# Mutations in a minibinder directed at a bacterial cytochrome c

A phenylalanine in a surface loop, near two consecutive leucines, marks the site studied here on cytochrome c from an Anaerolineae bacterium. Histidines and an arginine give the same site a more polar side.

Target sequence: MRLRTSLLAGLLSVLLVGCGSQSATITVSGVVFDEAQIAQGRQLYAQYCASCHGANGEGQFADFPLLPDETGRFGAPPHNGYGHTSHHPDDWLIAYVRDGGISLRNPALYYPMPAFGDQLSDQEIARIIAYIKTIWHERP

Starting minibinder, 93 residues: GEEDKELAELAKKLLEDLEGLKEVIQDAQRYVDESEDVSKDTLRKGIKLMAAILKEAGKKRKSGKKFSEEEKEIVYNAYETLMNLADKLEALQ

Folding the sequences together gives this model.
């Protein structure tokens, strides 16, 4: 009588290949936002920000957004890798969008950015910033 | 004003000498990063100089001609320096 022990069972069901579940989460001021919340941030960006900052964060003077116009004033800056947005802390960015920033106090350098605190909650602003973090290293 | 005309002339000269322009930008950024005792007046002067450089770069831009990648990087660094000077000045006020 031949005993064949077959080791065929179960080894194929243990591919340790985790599904390539990408973490599409972004943290803003210690709050974690998932893909759906980032997508809401993109929609809010399109509604409230894109008319000045560009649909893709390219800035108001998109052919060369780092140059002022003939009056010497800067437009809405890029939110991509050509801008300065990624250099600010999250709480600073939230406050800037809510209250308006230094552009309101520096009219010789900037066309002013309005305060959005009457239209947007801090949580909605944080979702916009979460979206911006997905693009702010891009240099297209 | 007279100061504005002098700054515009300085900016024009710097744009003709990219190595000198790089040094001026680096010196201004070093002042922001490394000076223990920054002066509001010095920050304002640096802001005016960076703004004058960027304004003259915009005027000297040829119709339809794009900047080289090196020129874009120099303009980016001038912009960064201007924003850092302005942020520093705002923090003091």
């Amino acid at each position: 009588m031949r005993l064949r022990t077959s080791l065929l069972a179960g080894l194929l069901s243990v591919l340790l290949v985790g599904c390539g579940s990408q973490s599409a989460t972004i943290t803003v001021s210690g709050v974690v936002f998932d893909e759906a919340q980032i997508a809401q941030g993109r929609q809010l960006y399109a509604q409230y920000c894109a008319s000045c900052h560009g649909a893709n964060g390219e800035g108001q003077f998109a052919d060369f957004p780092l140059l002022p116009d003939e009056t010497g004033r800067f437009g809405a800056p890029p939110h991509n890798g050509y801008g300065h947005t990624s250099h600010h802390p999250d709480d600073w960015l939230i406050a800037y969008v809510r209250d308006g920033g230094i552009s309101l106090r520096n009219p010789a350098l900037y066309y002013p950015m309005p305060a959005f605190g009457d239209q947007l909650s801090d949580q909605e602003i944080a979702r916009i910033i979460a979206y911006i973090k997905t693009i702010w290293h891009e240099r297209p | 004003g007279e100061e504005d005309k002098e700054l515009a002339e300085l900016a024009k000269k710097l744009l003709e000498d990219l190595e000198g322009l790089k040094e001026v930008i680096q010196d201004a950024q070093r002042y922001v990063d490394e000076s223990e005792d920054v002066s509001k007046d010095t920050l304002r002067k640096g802001i005016k100089l960076m703004a004058a450089i960027l304004k003259e770069a915009g005027k000297k831009r040829k119709s339809g001609k794009k900047f080289s990648e090196e020129e874009k990087e120099i303009v980016y660094n001038a912009y960064e320096t201007l924003m850092n000077l302005a942020d520093k000045l705002e923090a003091l006020q």

At the start, binder helices 3 and 4 faced the target. Binder L54, V75, Y79 and L82 lay against the target patch formed by L66, L67 and F74, while binder E80, N84 and D87 hydrogen-bonded to target H84. All structures and binding changes were computed rather than measured, with each variant ranked by its predicted interface. Every trial was built on the current lead, the best design up to that point.

## Trial 1: G20E and G58A

Binder G20, in helix 2, had no consistent target contact, and G58, in helix 3, grazed target L67. The variant ranked higher than the starting design and became the current lead. Binder A58 packed against target L67 and E20 stayed out of contact, while binder F67 and V75 left target F64. Alanine favors helices and may have filled a small gap, although its effect was not separated from that of G20E.

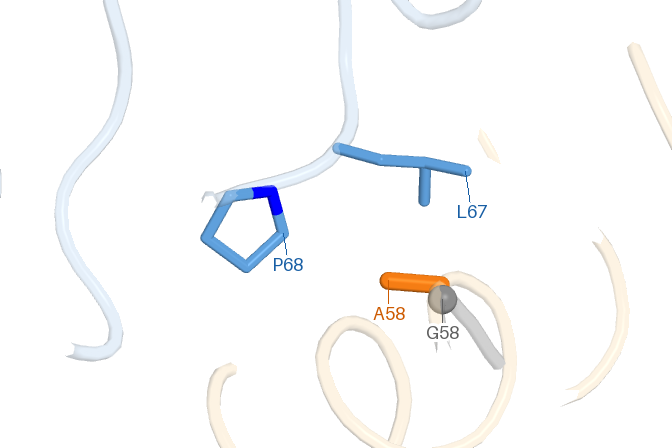
Binder G58A beside target L67 and P68, with the old residue in gray, the new one in orange and target residues in blue. Throughout, dashed lines are the polar contacts of just the one model drawn; the description keeps to bonds found in a majority of the models.

## Trial 2: E73F and N84D

In binder helix 4, E73 formed a salt bridge with target R139, and N84 lightly touched target H84. The predicted effect was negative, and the pair was dropped. The variant could not be placed reliably on the target. Losing the salt bridge, or adding an acid near binder E80 and D87, might have contributed.

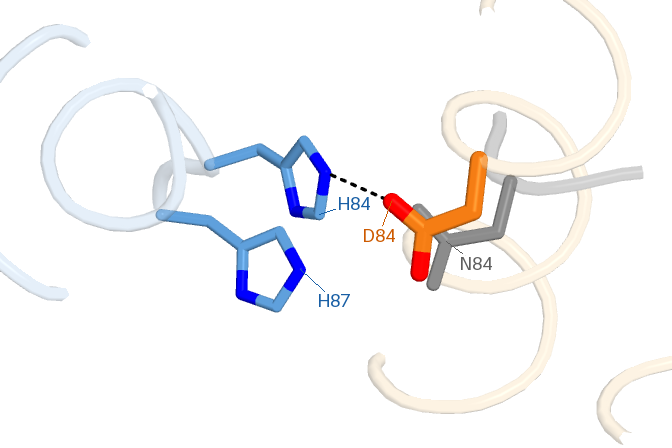
Binder N84D with target H84 and H87.

## Trial 3: K55R and E80L

Binder K55, in helix 3, rested on target G72, and E80, in helix 4, hydrogen-bonded to target H87. The ranking was essentially unchanged, so the current lead was kept. Binder R55 packed against target P68 and G72 and hydrogen-bonded to the latter's backbone, whereas L80 made no lasting contact. The changes may have offset each other, or neither may have mattered much.

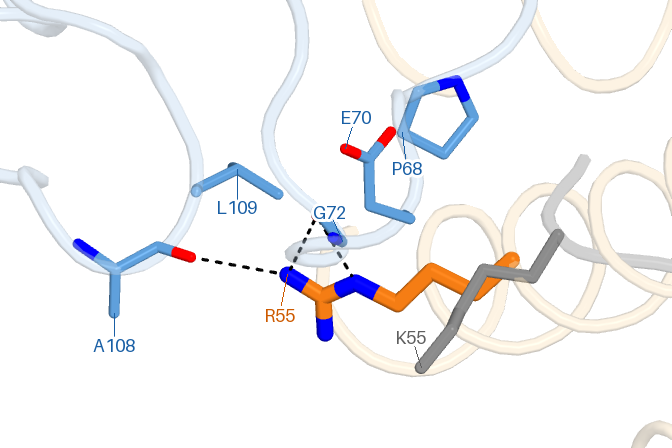
Binder K55R near target P68, E70 and G72.

## Trial 4: E90F

Binder E90, near the end of helix 4, only brushed target S103, R105 and N106. The predicted effect was neutral, and the mutation was not retained. The new ring lay against target R105, and binder M83 and A86 reached target I102, but binder Y76 left target Y82. An acid therefore seemed dispensable at position 90.

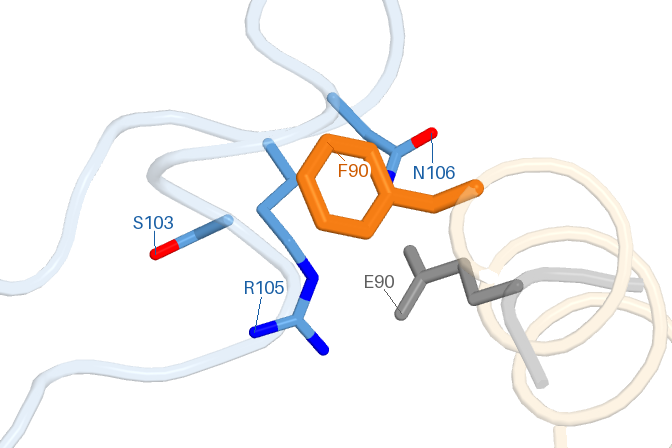
Binder E90F with target S103, R105 and N106.

## Trial 5: A57L and V75I

Both binder positions faced target L67: A57 grazed it from helix 3, and V75 packed against it from helix 4. The result was a large predicted gain, and both mutations were carried forward. The new side chains kept much the same contacts. Elsewhere, binder R61 hydrogen-bonded to the backbone of target P68, binder F67 returned to target F64, and binder E90 formed a salt bridge with target R105. The larger aliphatic residues may have seated the helices better against the loop, but neither could be credited alone.

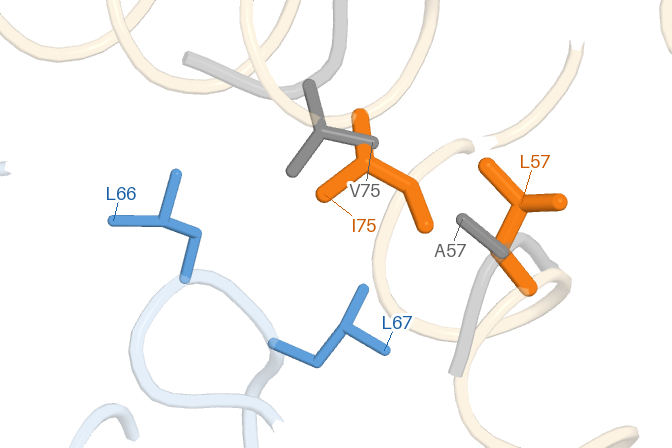
Binder V75I and A57L beside target L66 and L67.

## Trial 6: Y76W and E90D

From helix 4, binder Y76 packed against target L66, Y82 and R139 and hydrogen-bonded to that arginine, while binder E90 paired with target R105. This variant ranked lower and was set aside. Binder W76 kept the packing without the hydrogen bond, D90 kept the salt bridge, and N84 lost its bond to target H84. The missing tyrosine hydroxyl was one possible cause, and the shorter aspartate, which no longer packed against target R105, was another.

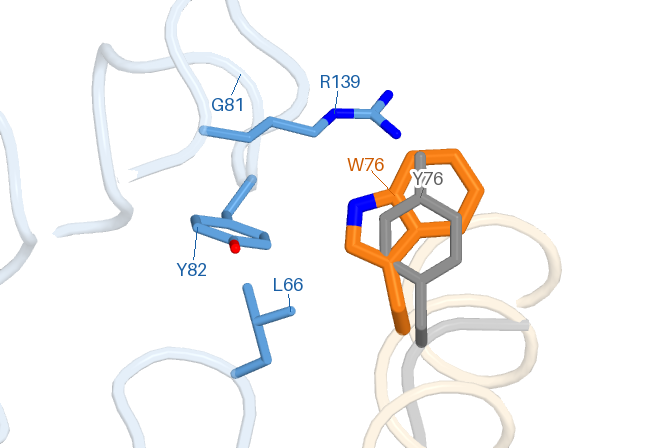
Binder Y76W among target L66, Y82 and R139.

## Trial 7: R61I and Y79G

Binder R61, in helix 3, touched target F64 and hydrogen-bonded to the backbone of target P68. Binder Y79, in helix 4, covered target L66 and F74. A large predicted loss followed, leaving the current lead in place. No dependable binding pose emerged. Glycine probably both uncovered the hydrophobic patch and weakened the helix, while isoleucine could not supply the arginine's hydrogen bond.

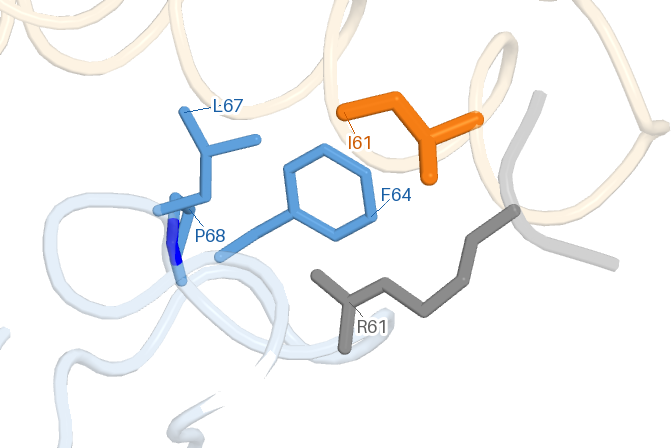
Binder R61I with target F64, L67 and P68.

## Trial 8: K55N

Binder K55 still rested on target G72. With asparagine in its place, the design ranked higher and became the current lead. Binder N55 only skimmed target P68, D69 and G72, and binder N84 lost its hydrogen bond to target H84. The predicted gain belonged to this single mutation, but the contacts did not explain it.

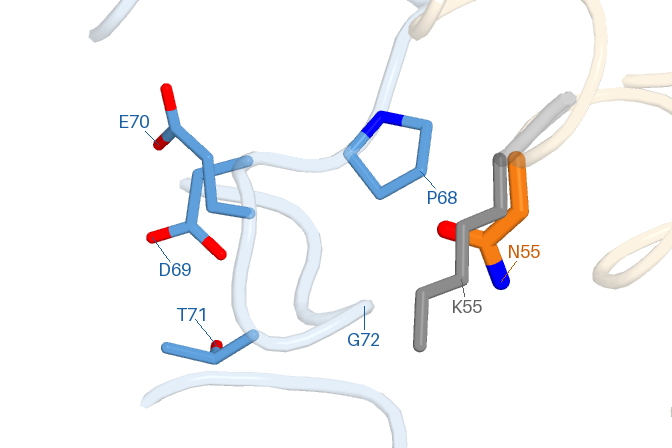
Binder K55N along the target stretch from P68 to G72.

## Trial 9: L54F and E90R

Binder L54, in helix 3, sat against target L67 and F74, and binder E90 now touched target L104. The predicted effect was strongly negative, and neither mutation was kept. Binder F54 retained the leucine's partners and added target P68, while binder R90 lay close to target R105. Binder I75 left target L66, and binder Y76 lost its bond to target R139. The bulky ring may have shifted the fit, the neighboring positive charges may have repelled each other, or both.

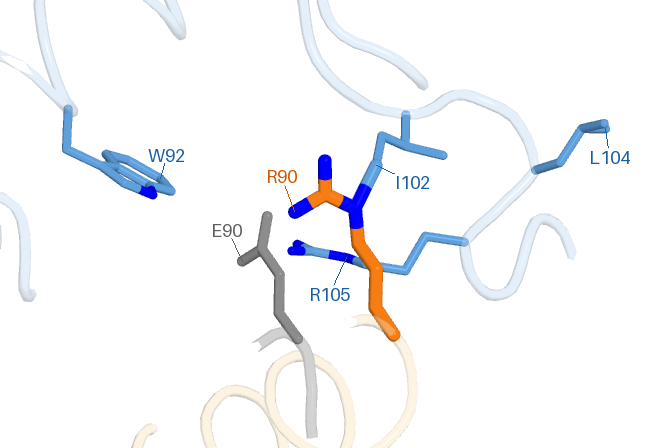
Binder E90R near target W92, I102, L104 and R105.

## Trial 10: Y76M and Y79V

These binder tyrosines shared target L66, with Y76 also meeting target Y82 and R139, and Y79 meeting target F74. The variant ranked far lower and was discarded. Its position on the target was uncertain. Methionine and valine are both nonpolar, which suggested that hydrophobicity alone could not replace the broad ring or the hydroxyl of at least one tyrosine.

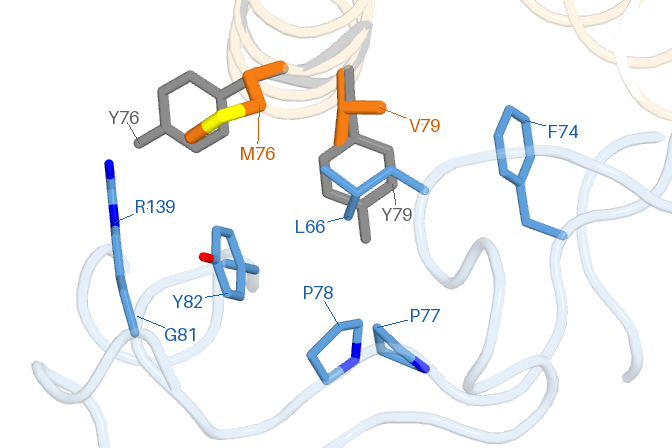
Binder Y76M and Y79V, overlaid on the earlier design's pose, with target L66, F74, Y82 and R139.

## Trial 11: F67R

Binder F67, in the loop between helices 3 and 4, packed against target F64 and L67. Arginine brought a predicted loss and was not adopted. It kept contact with target F64 but not target L67, and binder D87 lost a salt bridge with target R105. A charged group was probably a poor match for this nonpolar surface.

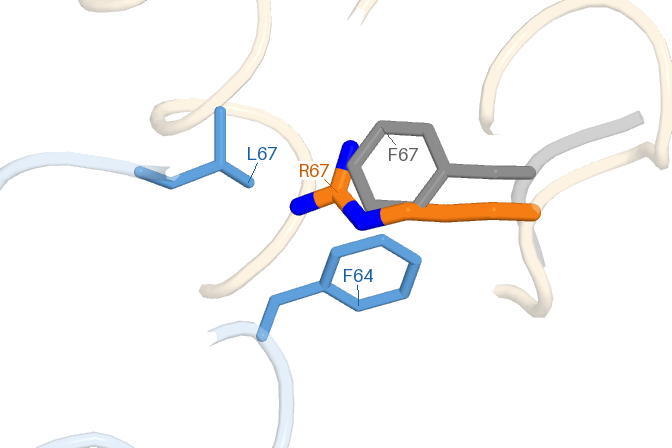
Binder F67R beside target F64 and L67.

## Trial 12: A51V and Y79V

Binder A51, in helix 3, made marginal contact with target L109, while binder Y79 lay across target L66 and F74. The predicted loss was large, and the current lead stood. No reliable complex was obtained. Every variant lacking binder Y79 had now fallen steeply, which pointed to its ring as an anchor, although each also carried a second mutation.

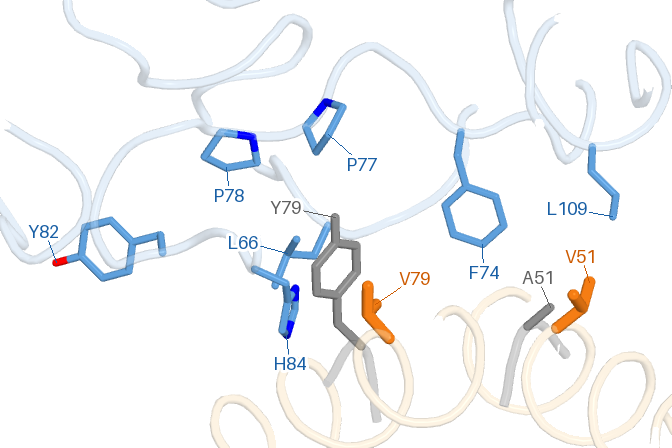
Binder Y79V and A51V with target L66, F74, P77 and L109.

## Trial 13: S63A and F67L

Binder S63, in helix 3, had no regular target partner, and binder F67 lay against target F64 and L67. The predicted effect was positive, and both mutations entered the current lead. Binder A63 remained out of contact, and the new leucine only grazed target L67. Binder Y76 gave up target L66 and its bond to target R139, instead hydrogen-bonding to the backbone of target G83 and, through its own backbone, to target H84. A smaller nonpolar loop residue may have allowed this shift, or alanine may have steadied helix 3.

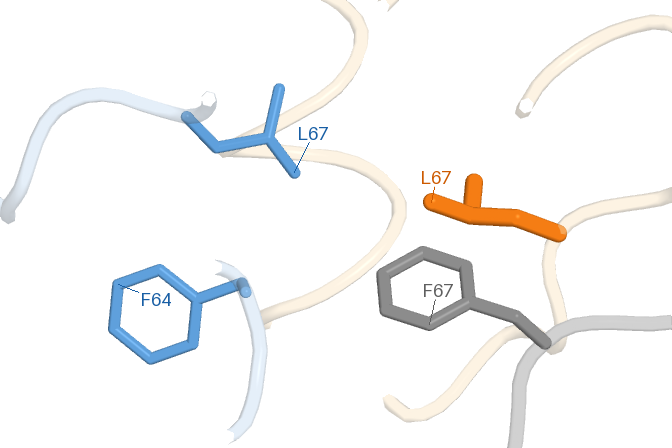
Binder F67L next to target F64 and L67.

## Trial 14: A58I and E90N

Binder A58 packed against target P68, and binder E90 formed a salt bridge with target R105. The pair ranked far lower and was rejected. The prediction settled on no trustworthy pose. Since position 90 had already tolerated losing its charge, crowding of the target loop by the branched isoleucine seemed the likelier cause.

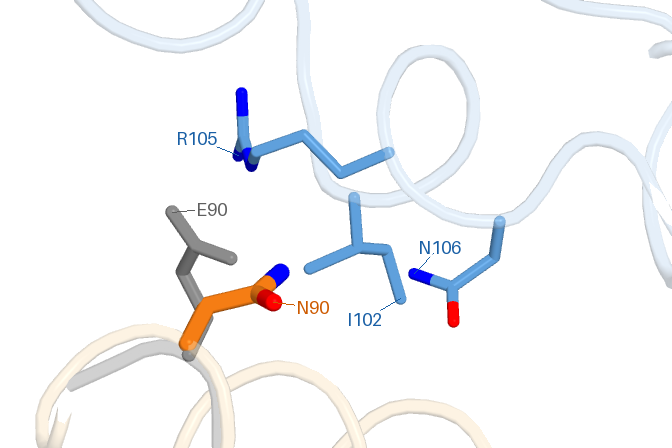
Binder E90N, overlaid on the earlier design's pose, with target I102, R105 and N106.

## Trial 15: L54M and I75F

Binder L54 contacted target L67 and F74, and binder I75 contacted target L66 and L67. Replacing both produced a large predicted loss, so the current lead was unchanged. The new contacts could not be assigned with confidence. Both replacements were hydrophobic, suggesting that shape mattered around target L67, where a flexible methionine or a wide ring may have fitted poorly.

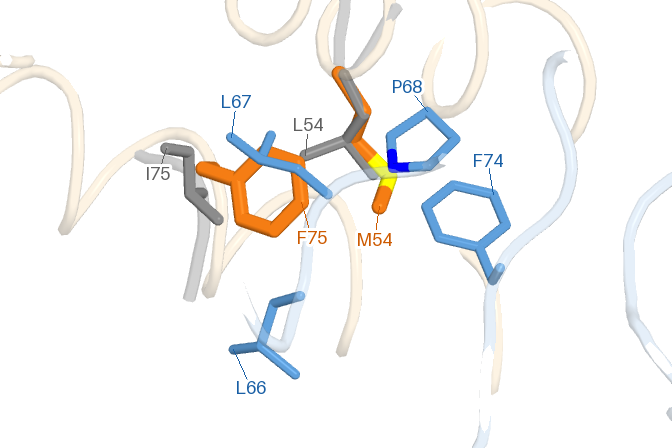
Binder L54M and I75F, placed on the earlier design's pose, with target L66, L67, P68 and F74.

## Trial 16: L82Q and E90M

In helix 4, binder L82 packed against target F74 and Y110, and binder E90 paired with target R105. The variant ranked about level with the current lead and did not replace it. Binder Q82 still touched target F74 and hydrogen-bonded to target Y110, while binder M90 lay against target I102 and R105. These contacts may have made up for the lost leucine packing and salt bridge.

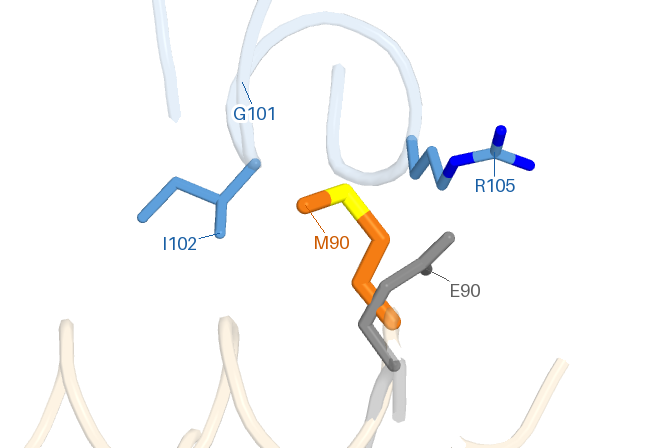
Binder E90M with target G101, I102 and R105.

## Trial 17: L54W and R61K

Binder L54 and R61 both touched target L67 from helix 3, with L54 also reaching target F74. The predicted effect was strongly negative, and the mutations were dropped. The binding pose was unresolved. Tryptophan was plausibly too large for the leucine's space, though lysine may also have failed to reproduce the arginine's packing.

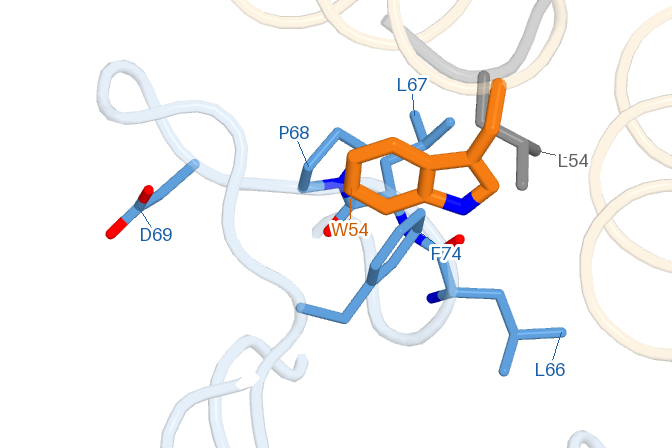
Binder L54W, overlaid on the earlier design's pose, near target L66, L67, P68 and F74.

## Trial 18: I47M and I75K

Binder I47, in helix 3, brushed target L109, and binder I75 sat against target L66 and L67. This design ranked far lower and was not carried forward. It gave no convincing placement on the target. Burying a lysine's charge against leucines would be costly and was the more likely explanation, but I47M was not tested separately.

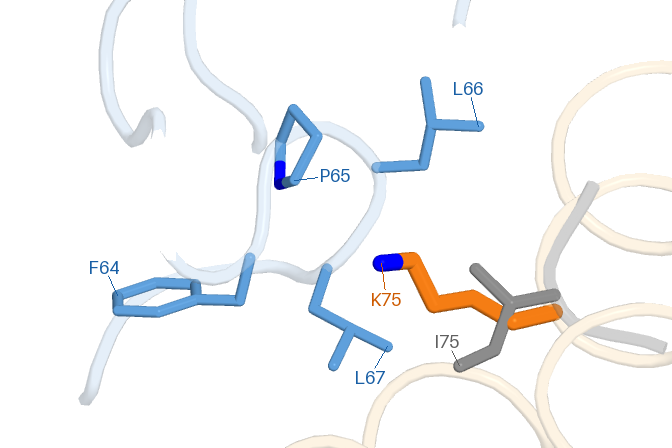
Binder I75K, placed on the earlier design's pose, with target F64, P65, L66 and L67.

## Trial 19: K45E and K62R

In binder helix 3, K45 had no persistent target contact, and K62 just reached target E70. The outcome was a predicted loss, and the current lead was retained. Binder R62 packed against target E70 and hydrogen-bonded to the backbone of target P68. Meanwhile, binder Y76 returned to target L66 and lost its bonds to target G83 and H84. That shift may have outweighed the new contacts, although K45E could have acted indirectly.

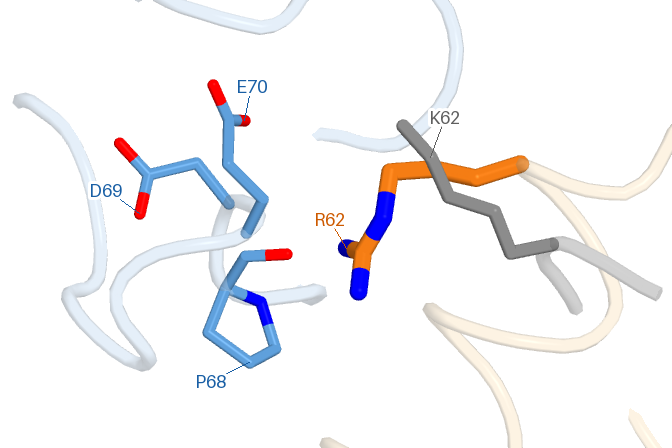
Binder K62R beside target P68, D69 and E70.

## The final design

The best design was the one from trial 13, carrying G20E, K55N, A57L, G58A, S63A, F67L and V75I. It ranked far higher than the starting design, and its interface was predicted with confidence.

Final sequence: GEEDKELAELAKKLLEDLEELKEVIQDAQRYVDESEDVSKDTLRKGIKLMAAILNELAKKRKAGKKLSEEEKEIIYNAYETLMNLADKLEALQ

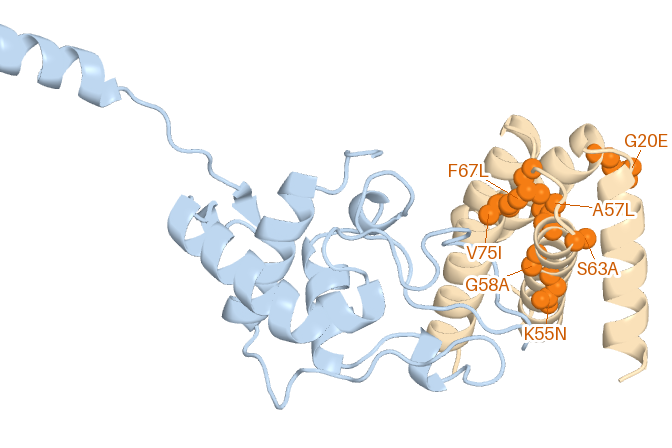
The whole final complex, with the target in pale blue, the binder in pale orange and side chains that differ from the start as orange spheres.

## What this target wants from a binder

The predictions favored closely fitted nonpolar side chains over the target loop bearing L66, L67, P68 and F74. On the binder, this meant leucine at 54, a small alanine at 58, isoleucine at 75 and tyrosine at 79, with L57 and R61 alongside. Tyrosine was also favored at binder position 76, where it combined packing with hydrogen bonds around target G83, H84 and H87. Binder E80 joined it at the histidines, and binder M83 and A86 covered target I102.

Toward the edges, the predictions favored asparagine over lysine at binder position 55 and a nonpolar residue at 67. Binder positions 80, 82 and 90 accepted some quite different side chains without a net change, and extra contacts did not by themselves bring a predicted gain.

The binder changes to avoid were removing either tyrosine, placing aromatic bulk at 54 or 75, enlarging 58 beyond alanine, and putting positive charge at 67, at 75, or at 90 beside target R105. Apart from the result for F67R, these cautions were inferred from paired mutations.